The target is an HTH cro/C1-type domain-containing protein from Stenotrophomonas: MGLDMSAIDDLIDLARSKCDRPSDRALAERLKMSPNSISVWRKGGKITDEHLALLIELSNSDPSIALQVRAEQASSKAEIRLWNHMLTRLASAALLGVMYIM

The starting binder is an antibody Fv: VH: EVKLVESGGGLVKPGGSLKLSCAASGFTFSDYWMSWVRQTPEKRLEWVATISKDGSITYSLDSVKGRFTFFRDNARNTLYLQMSSLRSEDTAMYFCSRRESGRGLVYWGQGTLVTVSS VL: DVLMTQTPLSLPVGLGDQASISCRSSQSLPQRIGNTYLEWYLQKPGQSPKLLIYKGLLQASGVPDRFSGSGSGTDFTLKISRVEAEDLGVYYCFQSSQLPYTFGGGTKLEIK

Structure prediction before any mutation:
């Protein structure tokens, strides 16, 4: 169980480790955006679906990680309930071996 | 500038008590998990505890559970370690450290020395 | 508990040499989102430890490119491509993948 877990931090760090020089600057250049945007994401700022998909592709991660990122970024009580319910359903499906048939 | 300053160390007899403080400045204290790490006279490093941003979650060594209490006062930007039932093996330099999300122990204080001796 | 064993205990080097420090865990370190929470710290004489490498391979802010980390599972390595005088001190590996978190015993990097 991670103590200071941040799905977006782990995802960014895994994606930049695939760059020739694993830095936030190198990742930003590959995504064609400023390094400041990556800093904003690390601090809880919203990431677009497009950039989130790119991070998942670059890191070769399970796409279900997107739900963890969205749950962490959720700002309203209704959003938090939605994403937490979806994460619970995915965890139950993983125990039954069905979550990865998406 | 991020700054962490530990205090409250000293010489105590076995079975004694001490309260350590770690004063934080230069950052938003409540945004960070904090850790205690100690270094023995033999220069071995030992993680002691980690406490969540709001203090609601604490992880610690089993050997200090029931003897050490970890807490923080975010209004005062201060991390605390209350030690009791001290043993000779608790003799060490005690550091507090700031843990950034997804990273290691990034900033460390200078430490405060605790000596448990008859 | 995960035991972290560092070798060598002491590593004499010449300035400009390569240095390689090994850290072995007593059991495989679990990953979170593909990241192994394995860190390397340098403690220079009279100073507090300083983070060099986190998540096994990522350089902390301000750490020179000559420091690199690698490995997975149970075997991890810190390499210094060209040792400088400022690199001297004791290196510790640290795992924060599994409670209780544990440090290696240290490797002293010193001049021949």
């Amino acid at each position: 169980m991670g103590l200071d877990m941040s799905a977006i931090d782990d995802l960014i760090d895994l994606a930049r480790s695939k760059c020739d020089r694993p830095s936030d600057r190198a990742l930003a250049e590959r995504l064609k955006m400023s390094p400041n945007s990556i800093s904003v994401w690390r601090k809880g700022g919203k990431i677009t679906d497009e950039h989130l998909a790119l991070l998942i592709e670059l890191s070769n991660s399970d796409p279900s990680i997107a739900l963890q990122v969205r749950a962490e970024q959720a700002s309203s009580k209704a959003e938090i309930r939605l994403w937490n319910h979806m994460l619970t359903r995915l965890a139950s499906a993983a125990l039954l071996g069905v979550m990865y048939i998406m | 500038e991020v700054k962490l300053v530990e205090s409250g160390g000293g010489l105590v007899k076995p079975g004694g008590s001490l309260k350590l403080s770690c004063a934080a400045s230069g950052f938003t204290f409540s945004d960070y998990w904090m850790s205690w790490v100690r270094q023995t006279p033999e220069k071995r490093l030992e993680w002691v505890a980690t406490i969540s941003k709001d203090g609601s979650i604490t992880y610690s060594l089993d050997s200090v559970k029931g003897r050490f209490t970890f807490f923080r006062d975010n209004a005062r930007n201060t991390l605390y370690l209350q030690m009791s039932s001290l043993r000779s093996e608790d003799t060490a330099m005690y550091f507090c450290s700031r843990r950034e999300s997804g990273r290691g122990l990034v900033y460390w204080g200078q430490g405060t020395l605790v000596t448990v001796s008859s | 508990d995960v035991l972290m064993t560092q070798t060598p205990l002491s590593l004499p080097v010449g300035l400009g040499d390569q240095a390689s420090i090994s850290c072995r865990s007593s059991q495989s370190l679990p990953q979170r989102i593909g990241n192994t929470y394995l860190e390397w710290y340098l403690q220079k004489p009279g100073q507090s430890p300083k983070l060099l490498i986190y998540k096994g391979l990522l350089q902390a802010s301000g750490v020179p490119d000559r420091f690199s980390g690698s490995g997975s599972g149970t075997d991890f390595t810190l390499k210094i491509s060209r040792v400088e005088a400022e690199d001297l001190g004791v290196y510790y590996c640290f795992q924060s993948s599994q409670l209780p978190y544990t440090f290696g015993g240290g490797t002293k990097l010193e001049i021949k």

The site runs from the target's N-terminal loop, including hydrophobic Leu3 and Met5, into a helix bearing acidic Asp9, Asp10 and Asp13. Binder residues are labelled heavy-chain or light-chain and numbered sequentially along each chain; unlabelled residues are the target's. All structures and binding effects here are computed, not measured.

## Round 1

Q: Would you keep or drop the variant with heavy-chain I57T and S101R?

A: Keep it; predicted binding improves. Heavy-chain Ser101 only hydrogen-bonds to Asp9, whereas arginine forms a salt bridge with it, lies against Asp4, Met5 and Ser6, and hydrogen-bonds to the Arg42 backbone. Its length and charge probably suit this acidic patch. Heavy-chain position 57 makes no lasting contact either way, though its effect is not separated out. Both mutations enter the baseline, the design that subsequent rounds build on.

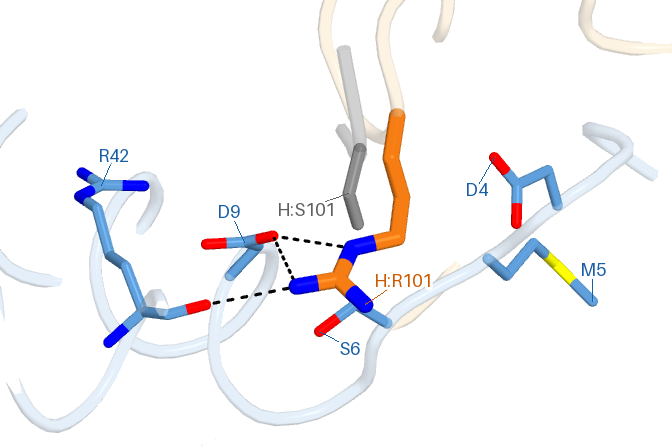
Heavy-chain S101R near Asp4, Asp9 and Arg42, with the old side chain gray, the new one orange and target residues blue. Throughout, dashed lines are the polar contacts of just the one model drawn; the description keeps to bonds found in a majority of the models.

## Round 2

Q: Does heavy-chain G102R with light-chain Q31F and R32N enhance affinity over the baseline?

A: No, predicted affinity is greatly diminished. In the baseline, light-chain Arg32 touches Met5 and forms a salt bridge with Asp10, which neutral asparagine cannot do. Heavy-chain Gly102 only grazes the target, and light-chain Gln31 has no stable contact. The variant cannot be placed reliably, so the lost charge is only a possible cause.

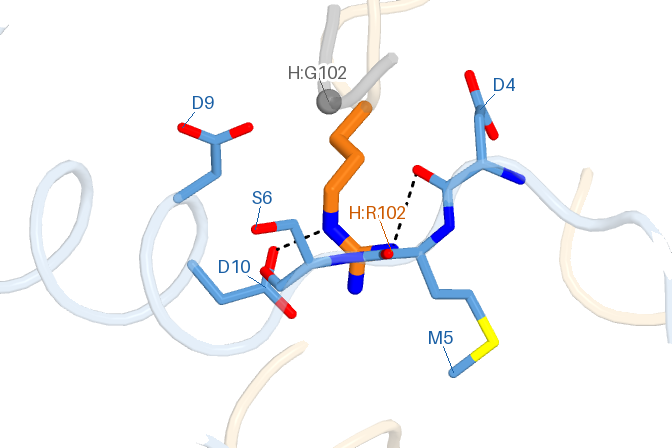
Heavy-chain G102R near Asp4, Asp9 and Asp10.

## Round 3

Q: How do light-chain R32S, Y37N and L58A affect affinity?

A: Computed affinity decreases sharply. Light-chain Arg32 and Tyr37 both hold Asp10, while light-chain Leu58 rests against Asp13, Arg16 and Pro22. The shorter replacements may not reach these partners, although their arrangement is uncertain.

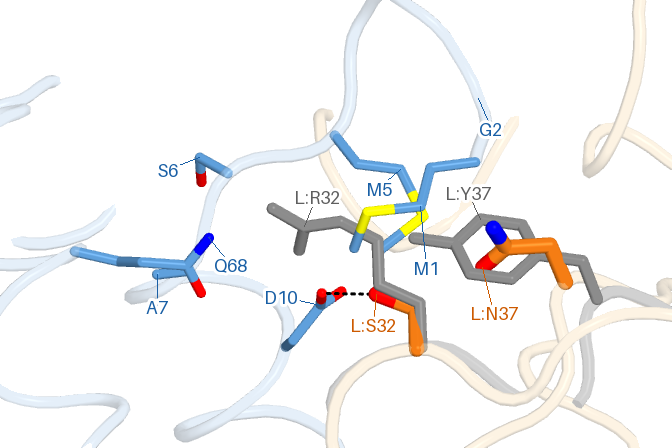
Light-chain R32S and Y37N near Met5 and Asp10.

## Round 4

Q: Does heavy-chain W33Y with light-chain L57I and Y101R damage binding?

A: It does; predicted binding suffers badly. In the baseline, heavy-chain Trp33 covers Leu3 and Asp4, light-chain Tyr101 hydrogen-bonds to the Met1 backbone, and light-chain Leu57 just brushes Ser17. Changing both aromatics may unsettle the target's N-terminus, but no dependable structure confirms this.

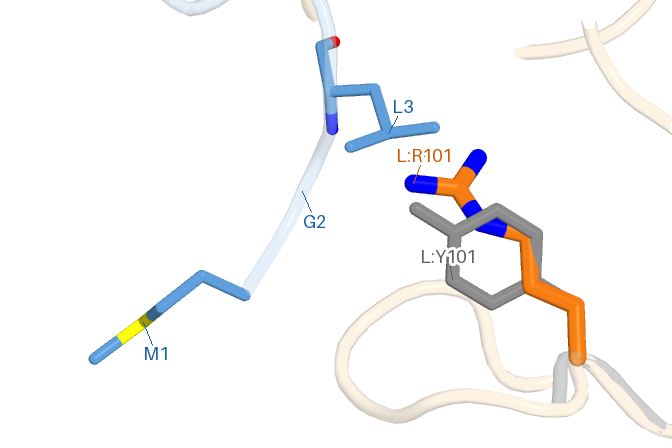
Light-chain Y101R, overlaid on the baseline pose, near Met1, Gly2 and Leu3.

## Round 5

Q: Is binding worse or better with heavy-chain W33H and light-chain L58Q?

A: Worse, as modelled. Heavy-chain His33 still touches Leu3 and hydrogen-bonds to its backbone, but loses Asp4. Light-chain Gln58 keeps Asp13 and exchanges packing against Arg16 and Pro22 for a hydrogen bond to Arg16. Elsewhere, Asp9 switches its salt bridge from heavy-chain Arg101 to light-chain Lys55, and heavy-chain Arg99 gains one with Asp4. The new polar contacts apparently do not repay the lost packing.

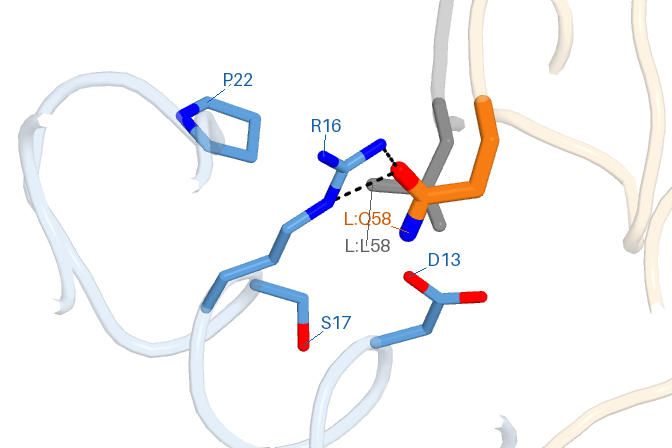
Light-chain L58Q near Asp13, Arg16 and Pro22.

## Round 6

Q: Is binding diminished by heavy-chain R101I with light-chain R32K and G34I?

A: Yes, greatly, according to the prediction. Isoleucine cannot reproduce heavy-chain Arg101's salt bridge to Asp9. Lysine preserves the charge of light-chain Arg32 but not its shape, and light-chain Ile34 adds bulk where glycine skims Leu14. Without a trustworthy structure, any of these could be responsible.

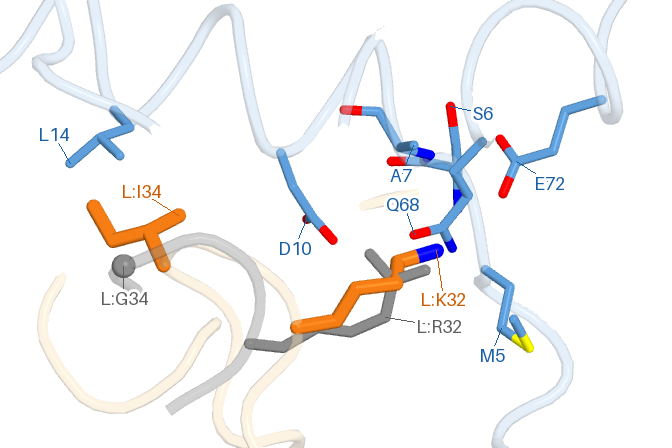
Light-chain R32K and G34I near Met5, Asp10 and Leu14.

## Round 7

Q: Would you keep or drop heavy-chain R101Y with light-chain Y37G?

A: Drop it; predicted binding suffers severely. Tyrosine removes the charge facing Asp9, while glycine removes both the ring and the hydroxyl that meet Asp10. This plausibly loosens the hold on both aspartates, though the new contacts are unresolved.

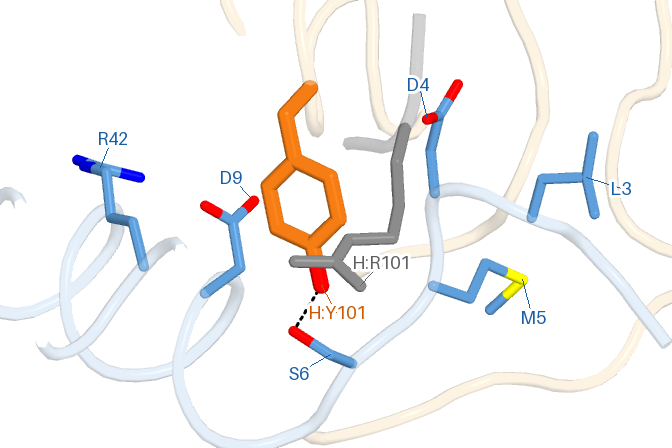
Heavy-chain R101Y near Asp4, Asp9 and Arg42.

## Round 8

Q: Do light-chain R32L and Y37R enhance affinity over the baseline?

A: No, expected affinity is much diminished. Both original side chains bond to Asp10. The pair preserves net charge, suggesting that placement and shape matter beyond charge alone, but the variant's binding geometry is unclear.

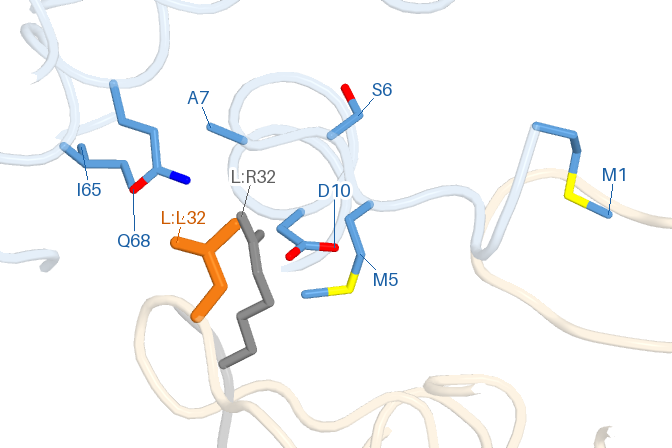
Light-chain R32L near Met5 and Asp10.

## Round 9

Q: What does heavy-chain Y59I with light-chain G34D and L58K do to affinity?

A: Predicted affinity falls steeply, and no convincing complex emerges. Heavy-chain Tyr59 gives up the ring that meets Leu3. Light-chain Asp34 brings negative charge toward an acidic helix, and light-chain Lys58 puts positive charge where leucine touches Arg16 as well as Asp13. Lost packing or repulsion could contribute.

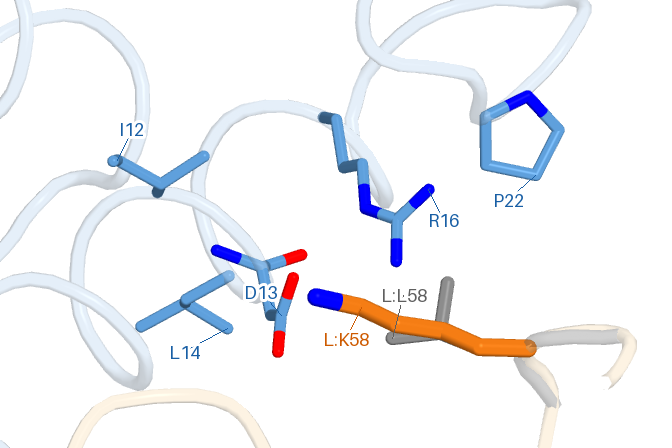
Light-chain L58K, overlaid on the baseline pose, near Asp13, Arg16 and Pro22.

## Round 10

Q: Does heavy-chain R103H with light-chain I33T and Y101E damage binding?

A: It does; computed binding suffers greatly. Replacing heavy-chain Arg103 might ease repulsion from Arg16 and Arg42. However, light-chain Ile33, which lies against Ala7, Asp10 and Ile65, becomes smaller and more polar, and light-chain Tyr101 becomes an acid near Met1. These costs may dominate, though the structure is too uncertain to tell.

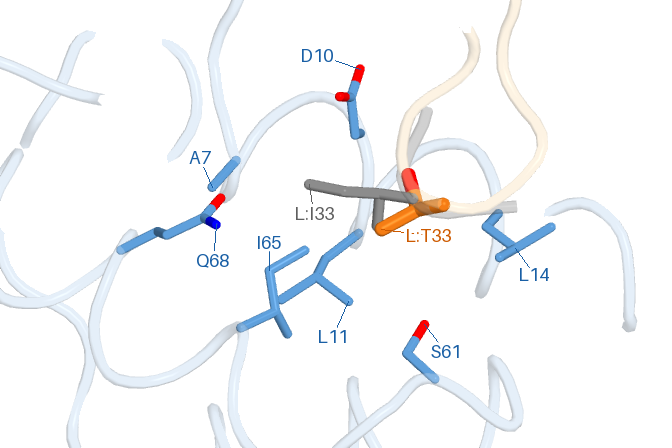
Light-chain I33T near Ala7, Asp10 and Ile65.

## Round 11

Q: Is binding worse or better with heavy-chain G102R and light-chain L57Q?

A: Far worse, in the prediction. Heavy-chain Gly102 hardly meets Asp4 and Asp13, light-chain Leu57 hardly meets Ser17, and the variant has no reliable placement, so contacts explain little. Both variants containing heavy-chain G102R fare badly, hinting that this loop needs glycine's small size or flexibility.

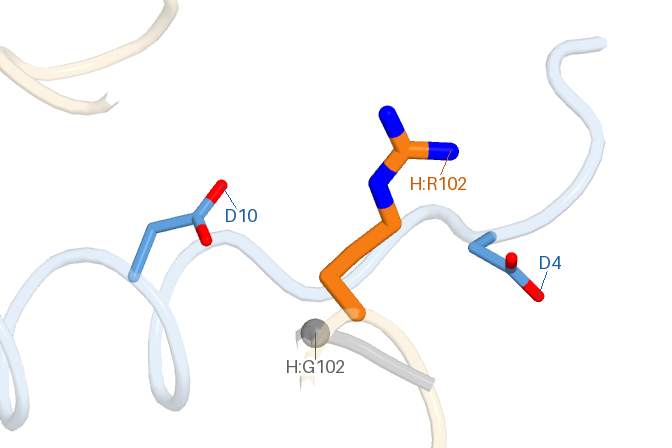
Heavy-chain G102R near Asp4 and Asp10.

## Round 12

Q: Is binding diminished by heavy-chain T58I with light-chain N35L and Q59P?

A: No; predicted binding is greatly enhanced. Light-chain Asn35 hydrogen-bonds to the Asp10 backbone, whereas leucine nestles against Asp10 and Leu14, probably suiting the helix's hydrophobic portion. The other two positions have no persistent contact before or after, but could influence loop shape.

Elsewhere, salt bridges form from heavy-chain Arg99 to Asp4 and from heavy-chain Arg103 to Asp13 and Asp24. Heavy-chain Trp33 releases Asp4, and heavy-chain Arg101 releases Asp4 and Met5. No single mutation can be credited, and all three join the baseline.

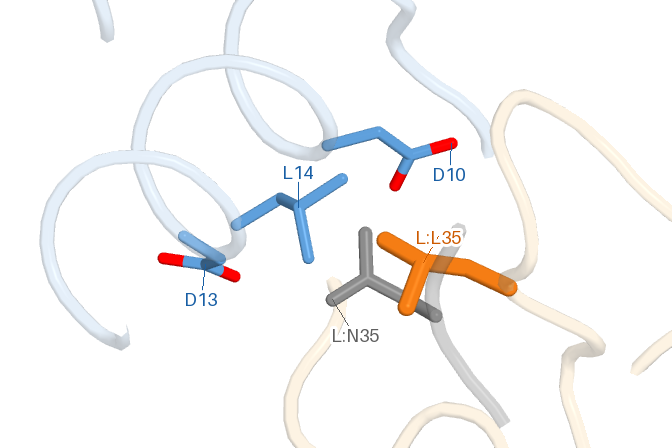
Light-chain N35L near Asp10, Asp13 and Leu14.

## Round 13

Q: Would you keep or drop light-chain I33Y, S96T and Y101I?

A: Drop them; modelled binding suffers heavily. Light-chain Ile33 now sits among Asp10, Leu11, Leu14, Ser61 and Ile65, where tyrosine may be too large. Light-chain Tyr101 touches Leu3 and hydrogen-bonds to its backbone, which isoleucine's side chain cannot do. Light-chain Ser96 only grazes Gly2. The variant's own contacts remain uncertain.

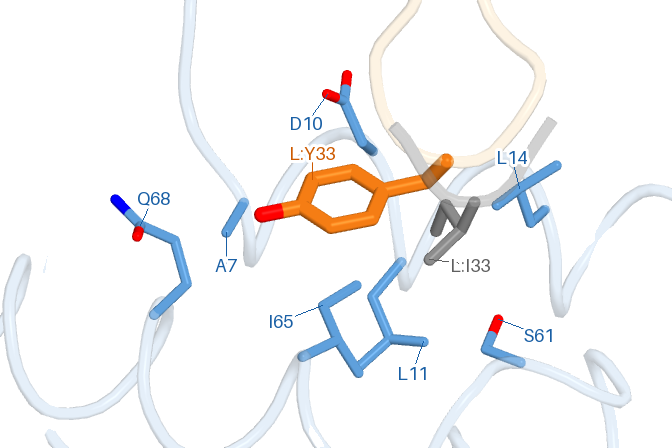
Light-chain I33Y near Leu11, Leu14 and Ile65.

## Round 14

Q: Do heavy-chain R101S and R103S with light-chain L35N enhance affinity over the baseline?

A: No, computed affinity is strongly diminished. Heavy-chain Ser101 hydrogen-bonds to Asp9 but no longer reaches Arg42. Heavy-chain Ser103 loses the salt bridges to Asp13 and Asp24. Light-chain Asn35 regains its bond to the Asp10 backbone but gives up Leu14. Contacts along the target's N-terminal loop also rearrange. Any relief from removing positive charge near Arg16 and Arg42 appears outweighed.

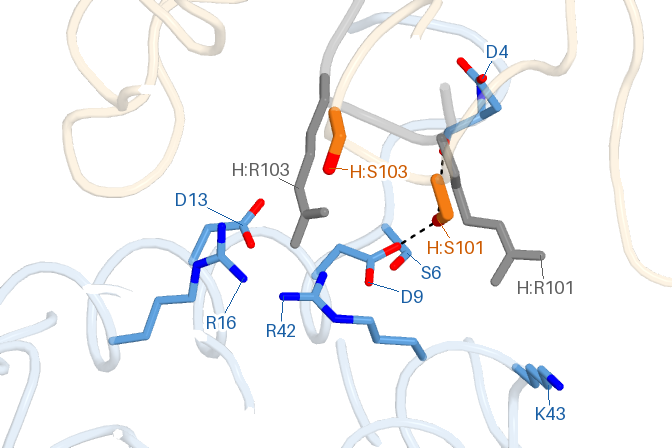
Heavy-chain R101S and R103S near Asp9, Asp13, Arg16 and Arg42.

## Round 15

Q: How do heavy-chain Y59F and light-chain I33L affect affinity?

A: Predicted affinity decreases. Heavy-chain Phe59 still meets Leu3. Light-chain Leu33 retains Asp10, Leu11 and Ile65 but loses Leu14 and Ser61, and light-chain Leu35 also loses Leu14. Isoleucine's branching probably fits better, although the missing tyrosine hydroxyl could matter too.

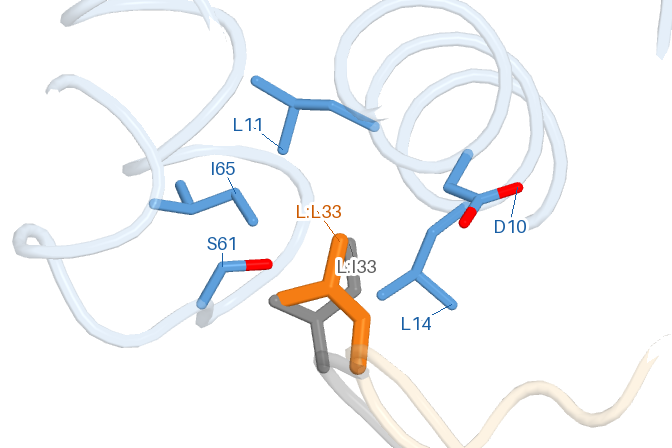
Light-chain I33L near Leu14, Ser61 and Ile65.

## What the target wants

The best design comes from round 12: VH: EVKLVESGGGLVKPGGSLKLSCAASGFTFSDYWMSWVRQTPEKRLEWVATISKDGSTIYSLDSVKGRFTFFRDNARNTLYLQMSSLRSEDTAMYFCSRRERGRGLVYWGQGTLVTVSS VL: DVLMTQTPLSLPVGLGDQASISCRSSQSLPQRIGLTYLEWYLQKPGQSPKLLIYKGLLPASGVPDRFSGSGSGTDFTLKISRVEAEDLGVYYCFQSSQLPYTFGGGTKLEIK

It carries heavy-chain I57T, T58I and S101R with light-chain N35L and Q59P. It is predicted to bind far better than the start, with moderate confidence in the modelled interface.

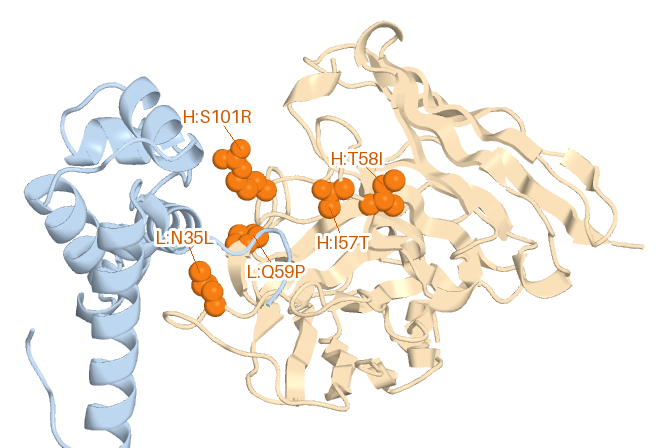
The final complex, with the target pale blue, the binder pale orange and mutated side chains as orange spheres.

The predictions favor long, positive side chains facing the target's acids: heavy-chain Arg99 at Asp4, heavy-chain Arg101 by Asp9, heavy-chain Arg103 at Asp13 and Asp24, light-chain Arg32 at Asp10 and Glu72, and light-chain Lys55 at Asp10 and Asp13. They favor aromatics around Leu3, from heavy-chain Trp33 and Tyr59 and light-chain Tyr101, with light-chain Tyr37 bonding to Asp10. Near Leu14, they favor aliphatic light-chain Ile33 and Leu35.

Because mutations come in groups, individual preferences remain inferences. The predictions argue against shortening the contacting arginines, replacing those aromatics, reshaping light-chain Ile33 or Leu58, or putting arginine in place of heavy-chain Gly102 simply because acids lie nearby.